# Fitting an antibody to oxoglutarate dehydrogenase inhibitor

How can one binder satisfy a surface where hydrophobic strand residues lie beside charged and polar loops? Nonpolar groups need covering, while polar groups that lose their water need new partners. This site on the oxoglutarate dehydrogenase inhibitor from Actinomycetota poses both problems.

Target sequence: MSENSGNSGSLDPQVETTSVFRADLLKEMESSAGSDASATSADNLPAGAGLLVVKRGPNAGARFLLDQETTSAGRHPESDIFLDDVTVSRRHAEFRRTEDGGYEVVDVGSLNGTYVNREPRNSQVLTTGDEIQIGKFRLVFLASPNN

The binder is an antibody Fv with a heavy chain (HC) and a light chain (LC), each numbered sequentially rather than by an antibody scheme. Residues with no chain label belong to the target.

Starting design: VH: DVQLQESGPSLVKPSQTLSLTCSVTGDSVSEDSWSWIRKFPGNRLEYMGYVTFLGFKYYNPSLKSRISITRDTSKNQYYLDLNSVTTEDTATYYCANLAGQYWGQGTLVTVSA VL: DIVLTQSPATLSVTPGNSVSLSCRASQSVGYQLHWYQQKSHESPRLLIKAASTLQSGIPSRFSGSGSGTDFTLSINSVETEDFGMYFCQQSQGKSWTFGGGTKLEIK

Folding the sequences together gives this model.
Amino acid sequence: MSENSGNSGSLDPQVETTSVFRADLLKEMESSAGSDASATSADNLPAGAGLLVVKRGPNAGARFLLDQETTSAGRHPESDIFLDDVTVSRRHAEFRRTEDGGYEVVDVGSLNGTYVNREPRNSQVLTTGDEIQIGKFRLVFLASPNN
Amino acid sequence: DVQLQESGPSLVKPSQTLSLTCSVTGDSVSEDSWSWIRKFPGNRLEYMGYVTFLGFKYYNPSLKSRISITRDTSKNQYYLDLNSVTTEDTATYYCANLAGQYWGQGTLVTVSA
Amino acid sequence: DIVLTQSPATLSVTPGNSVSLSCRASQSVGYQLHWYQQKSHESPRLLIKAASTLQSGIPSRFSGSGSGTDFTLSINSVETEDFGMYFCQQSQGKSWTFGGGTKLEIK
């Protein structure tokens, strides 16, 4: 491509490559928070939703809304959470809603494994502040406080 | 290896602000989320609040607007400020990461005239 | 606030025997129930996260079970280093709360 950033768009390429309705909701959340100190709050999450934030790796700062029964994560372009790095399997992990309305991460046969708080896990029910590592990406889970 | 250490006054007078520091070594304060917990006489624990690596904050409603949790990434520290203390704020104060993996040793703060 | 009621308040046990500690929530917390141990003059130590997930470095004689409102911490073959206080803590509600604790002591 002729642009310096390659095929990653100019603003939030992860948001735009995951889902249209995800990008729209995230933009609305950021707009309503404004540019003041309140923009650092996660209080705007819908009930039953979760938020994943890329802490480290390509696209650090990207945010992904969890509000579906299953949200896929991987290097495959059709993943709901597209993590474009060779250390990520094409189909790496899924974030699945639990029967209590929370979320769990499930490794779906990745080559490099999925880690929660630095421990390898086949699956793990998530709690606010949990760190998930998928390849080079380190993500942090935040549960909605409005349940 | 990640280590946390609380520091600050052991005696604070009523109506003053209790200010505590948690010093973190072995990891960057900017790369984790951090909590304050306290234990009252009689073995009652209270979760006071946390700050995430993004700066999102949670404060226990029982502390209302008296509490502030902040951080300084250049010093690799995070802080508790608790305003307008009373003798009921006498407790052992702990810093910990949000996931509960790493804890400081605790510091006893007595609020007394 | 979600109230966590731990029972019994004190549990006397001979080392080698197994015990179960109860935590009941005033409303459902799903799986968002965590167990801590605290010995005298020590910091709390996370044993179990999310009802049943044993933490790294915690002996396998510890296990957790339950969901919703009723939770159990089990200790198979209690050892002398296990005596101390045990607290449950929930992270579902707007206020994160602890139970009142169970003291595990030598019989």

All structures and outcomes here come from computation, and none from experiment. Each round mutates the parent, meaning the best design so far, and is judged against it.

## Round 1

Q: What happens with LC S56N, in CDR-L2?

A: The mutation is predicted to weaken binding. LC S56 hydrogen-bonds to E119 and packs against this loop residue, whereas asparagine only grazes it. A short hydroxyl probably reaches the carboxylate with a geometry that the longer amide cannot copy. The parent stays.

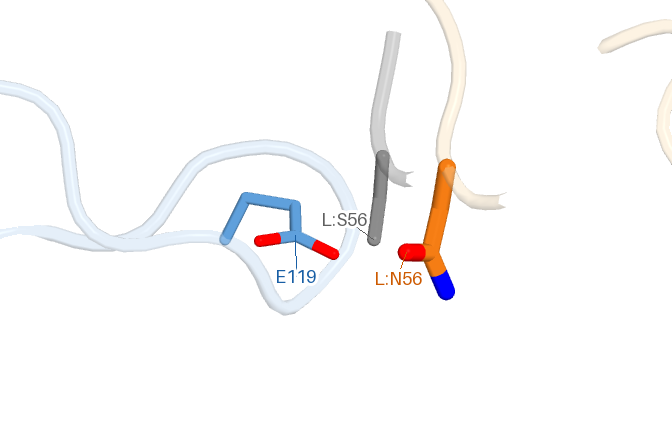
LC S56N beside E119, with the old side chain in gray, the new one in orange and target residues in blue. Only one of the repeated predictions is pictured each time, with dashes for its possible hydrogen bonds; a bond that most other predictions lack is treated as absent in the text.

## Round 2

Q: How does the framework mutation LC K49I fare?

A: It is computed to be strongly unfavorable and is dropped. LC K49 forms a salt bridge with D130, and with isoleucine the complex can no longer be placed confidently. A branched hydrocarbon offers the aspartate no countercharge, which likely explains the loss.

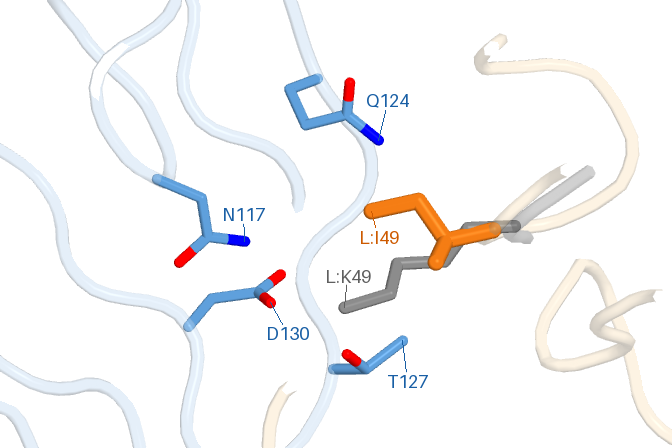
LC K49I with N117, Q124, T127 and D130.

## Round 3

Q: What does LC Q32W do in CDR-L1?

A: The modelled interface deteriorates sharply, so the parent is kept. LC Q32 hydrogen-bonds to T127 and the backbone of L126, while the tryptophan variant has no reliable binding geometry. An amide both donates and accepts hydrogen bonds. The indole can only donate, and it may also be too bulky here.

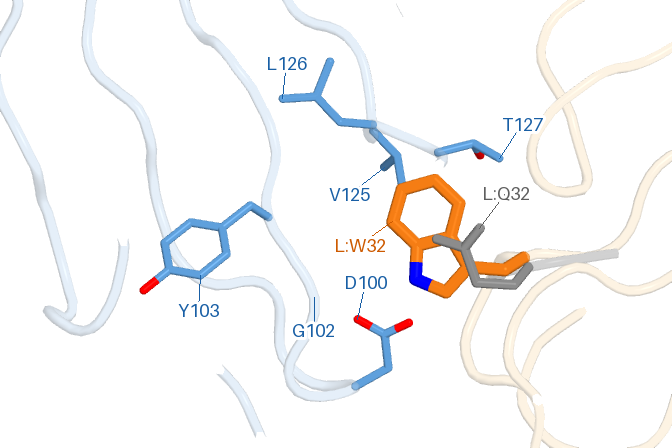
LC Q32W, overlaid on the parent's pose, near D100, Y103, V125, L126 and T127.

## Round 4

Q: What follows from HC Y50V, in CDR-H2?

A: It is predicted to be tolerated, with no real gain, and is not adopted. The tyrosine only brushes T128, and valine makes no lasting target contact. Elsewhere, LC Q32 loses its hydrogen bond to T127. Neither that bond nor the ring appears essential.

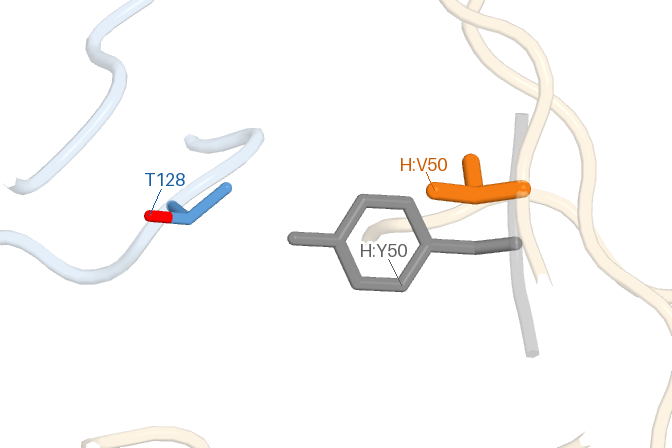
HC Y50V next to T128.

## Round 5

Q: How do HC L98A in CDR-H3 and LC K94F in CDR-L3 perform together?

A: The pair underperforms badly in silico and is discarded. In the parent, HC L98 packs against T128 and G129, and LC K94 lightly touches P145. The variant cannot be positioned with confidence. Alanine may leave a gap, or phenylalanine may crowd the target's C-terminal loop, but this round cannot separate the two effects.

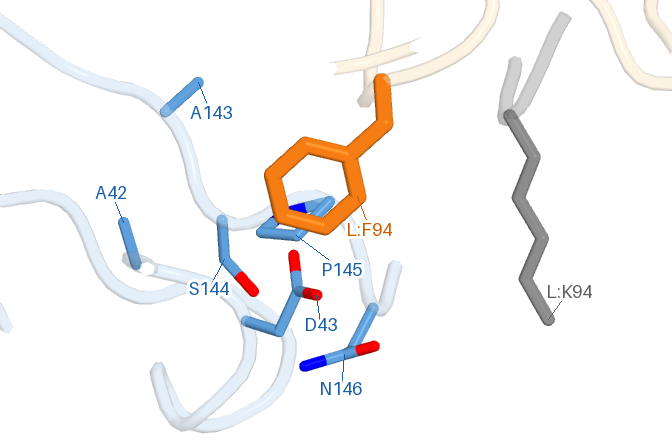
LC K94F, overlaid on the parent's pose, near A42, D43, P145 and N146.

## Round 6

Q: What is the effect of HC Y58L, in CDR-H2?

A: The mutation is predicted to strengthen binding, and this design becomes the parent. The tyrosine has no persistent target contact, while leucine just reaches P145. An aliphatic side chain suits proline's nonpolar ring, though so light a touch does not fully explain the gain.

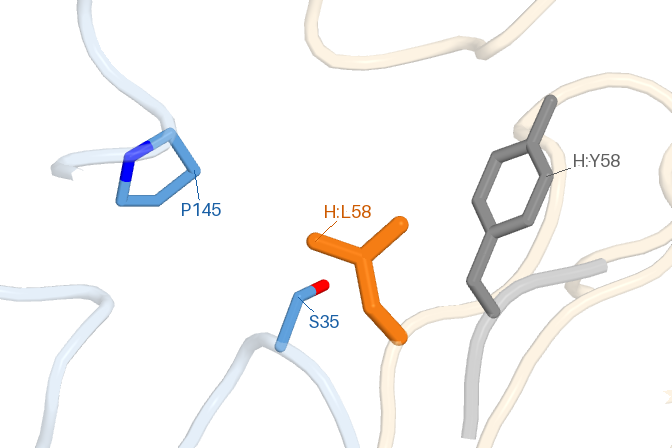
HC Y58L with S35 and P145.

## Round 7

Q: How does the design respond to HC F56W, in the same loop?

A: The modelled interface improves, and the mutation is carried forward. HC F56 packs against S41 and L142 in the parent. Tryptophan keeps these contacts and adds M29, A42 and L51. Its larger ring system plausibly covers more of this mostly nonpolar patch, where helical and strand residues meet.

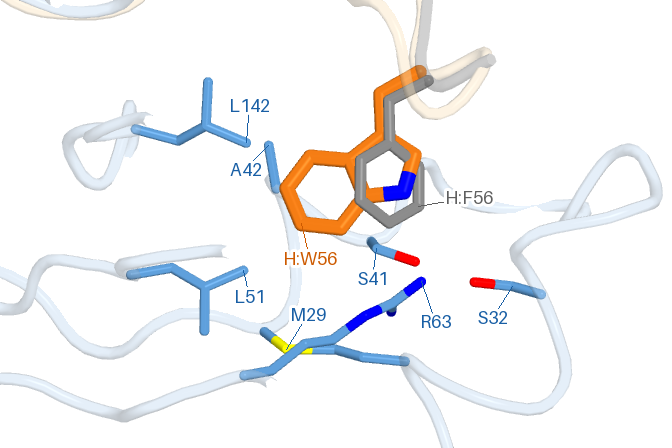
HC F56W among M29, S41, A42, L51 and L142.

## Round 8

Q: What comes of combining HC L98S and HC Q101S in CDR-H3?

A: The combination is predicted to be severely damaging and is set aside. HC L98 rests against T128 and HC Q101 skims N117, but the serine variant yields no trustworthy arrangement. As in round 5, a large loss accompanies shortening HC L98. That suggests its nonpolar bulk matters, although neither round tests it alone.

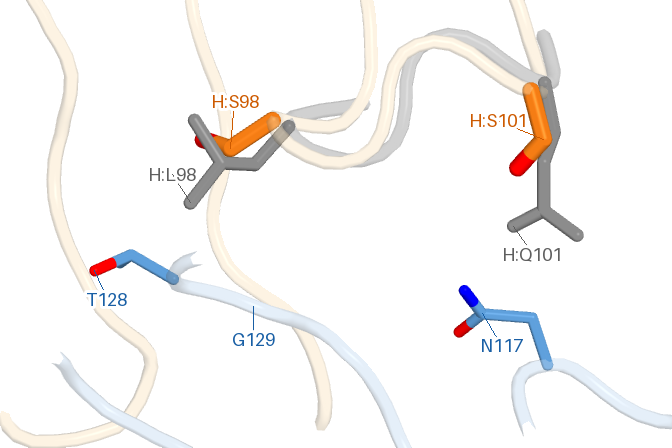
HC L98S and HC Q101S with N117, T128 and G129.

## Round 9

Q: Where does HC Y50H leave the design?

A: It underperforms in silico, and the parent stands. Histidine gives up the tyrosine's faint contact with T128, and HC L58 stops packing against P145. Valine also lost the T128 contact without a penalty, albeit in an earlier parent. The cost may therefore be indirect, with the polar imidazole unsettling its neighbours in CDR-H2.

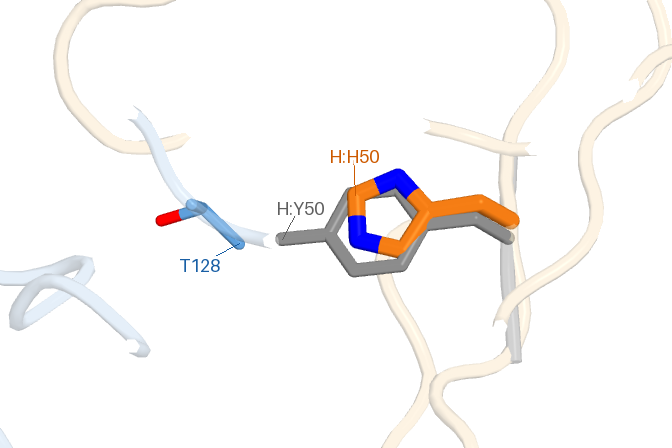
HC Y50H next to T128.

## Round 10

Q: What does HC E31D do in CDR-H1?

A: The change is computed to be neutral and is not retained. Both acids form a salt bridge with R56 and hydrogen-bond to K55 through the binder's backbone. The flexible arginine can presumably adjust to a carboxylate on a shorter side chain.

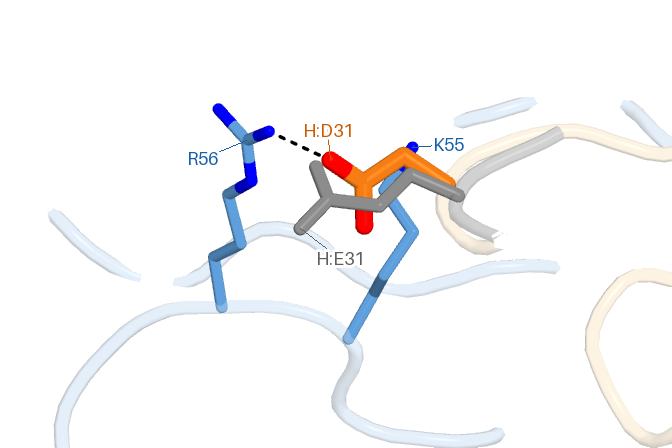
HC E31D with K55 and R56.

## Round 11

Q: How do HC E31K in CDR-H1 and HC F53Y in CDR-H2 fare together?

A: Predicted binding weakens, and neither mutation is kept. HC K31 preserves the backbone hydrogen bond to K55 but loses the salt bridge with R56. HC Y53 packs against V53, K55 and V140, just as phenylalanine does. Placing a positive charge beside basic residues is the likelier cause, though a cost from the added hydroxyl cannot be excluded.

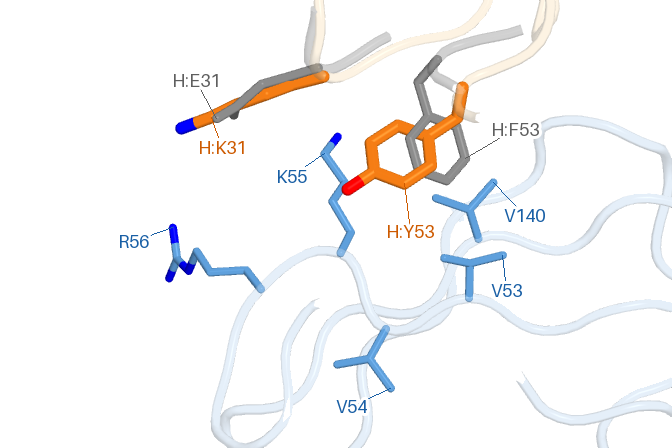
HC E31K and HC F53Y with V53, K55, R56 and V140.

## Round 12

Q: What happens with HC Y102W, in CDR-H3?

A: The design performs about like its parent in silico, so the parent remains. Tyrosine makes only glancing contact with R118, and tryptophan has no consistent target partner. A larger ring seems to add little at the rim of the interface.

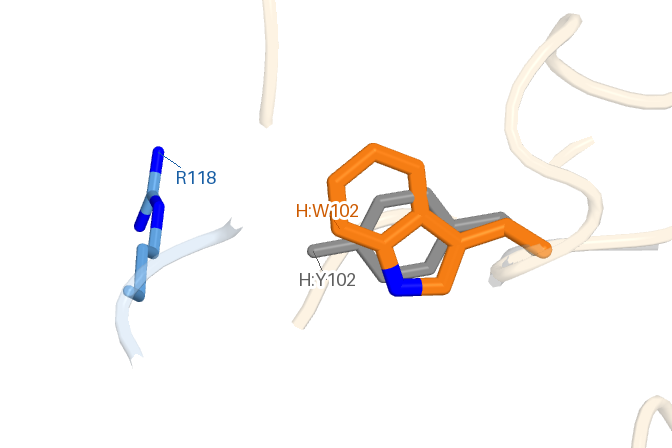
HC Y102W near R118.

## Round 13

Q: What is the result of LC L54Q, in CDR-L2?

A: The mutation is predicted to be tolerated without benefit and is left behind. Leucine and glutamine both only graze R121, which may be why polarity matters little here. Elsewhere, HC L98 gains packing against G129, with no evident payoff.

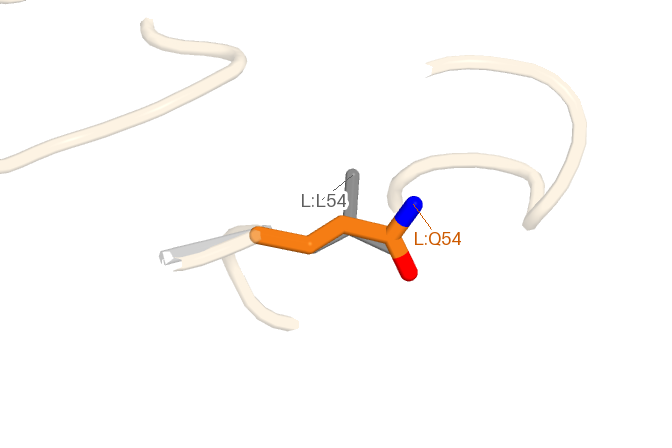
LC L54Q, with no target residue close enough to be drawn.

## Round 14

Q: How do HC F53L and HC K57T perform together in CDR-H2?

A: The pair is computed to be favorable and gives the new parent. HC L53 keeps phenylalanine's contacts with V53 and V140 but trades K55 for L142, which HC W56 stops touching. HC K57 has no stable target contact, whereas HC T57 hydrogen-bonds through its backbone to T40.

Further away, HC D27 gains a salt bridge with R56, HC E31 packs against that arginine, and HC L98 packs against G129. Leucine may fit the aliphatic strand surface better, and threonine may help position the backbone, but neither can be credited alone.

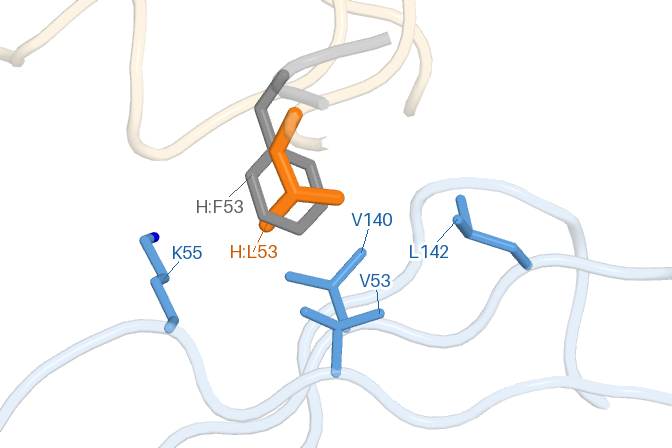
HC F53L with V53, K55, V140 and L142.

## The resulting design

The best design overall carries HC F53L, F56W, K57T and Y58L, all in CDR-H2. It far outperforms the starting design in silico, and its interface is modelled with confidence.

Final design: VH: DVQLQESGPSLVKPSQTLSLTCSVTGDSVSEDSWSWIRKFPGNRLEYMGYVTLLGWTLYNPSLKSRISITRDTSKNQYYLDLNSVTTEDTATYYCANLAGQYWGQGTLVTVSA VL: DIVLTQSPATLSVTPGNSVSLSCRASQSVGYQLHWYQQKSHESPRLLIKAASTLQSGIPSRFSGSGSGTDFTLSINSVETEDFGMYFCQQSQGKSWTFGGGTKLEIK

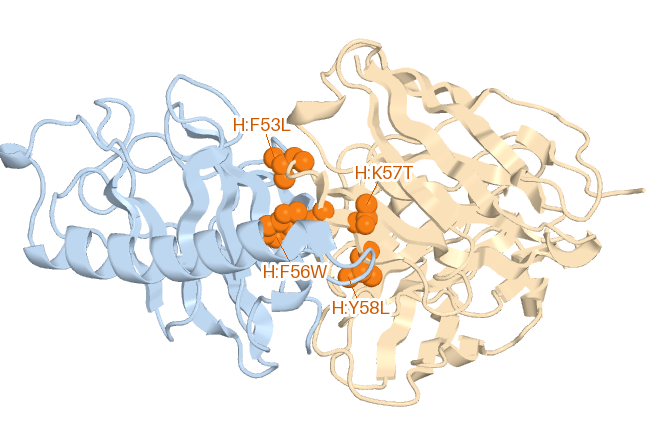
The final complex, with the target in pale blue, the binder in pale orange and side chains that differ from the start as orange spheres.

## What this target wants

The predictions favor nonpolar cover for the target's hydrophobic face. A large aromatic at HC 56 spans M29, S41, A42 and L51. Leucine at HC 53, tested only together with threonine at HC 57, covers V53, V140 and L142. Leucine also suits HC 58 against P145, and is probably worth keeping at HC 98 against T128 and G129.

Around this face, the models favor matched polar partners: lysine at LC 49 for D130, glutamine at LC 32 for the L126 backbone, serine at LC 56 for E119, and either acid at HC 31 for R56. In the final model, HC D27 also pairs with R56, and LC K94 with D43.

The predictions argue against hydrophobic replacements like those tried at LC 49 and LC 32, asparagine at LC 56 and histidine at HC 50. Less directly, they caution against shortening HC 98 or reversing the charge at HC 31. The mutations tried at the rim, at HC 102 and LC 54, make little computed difference.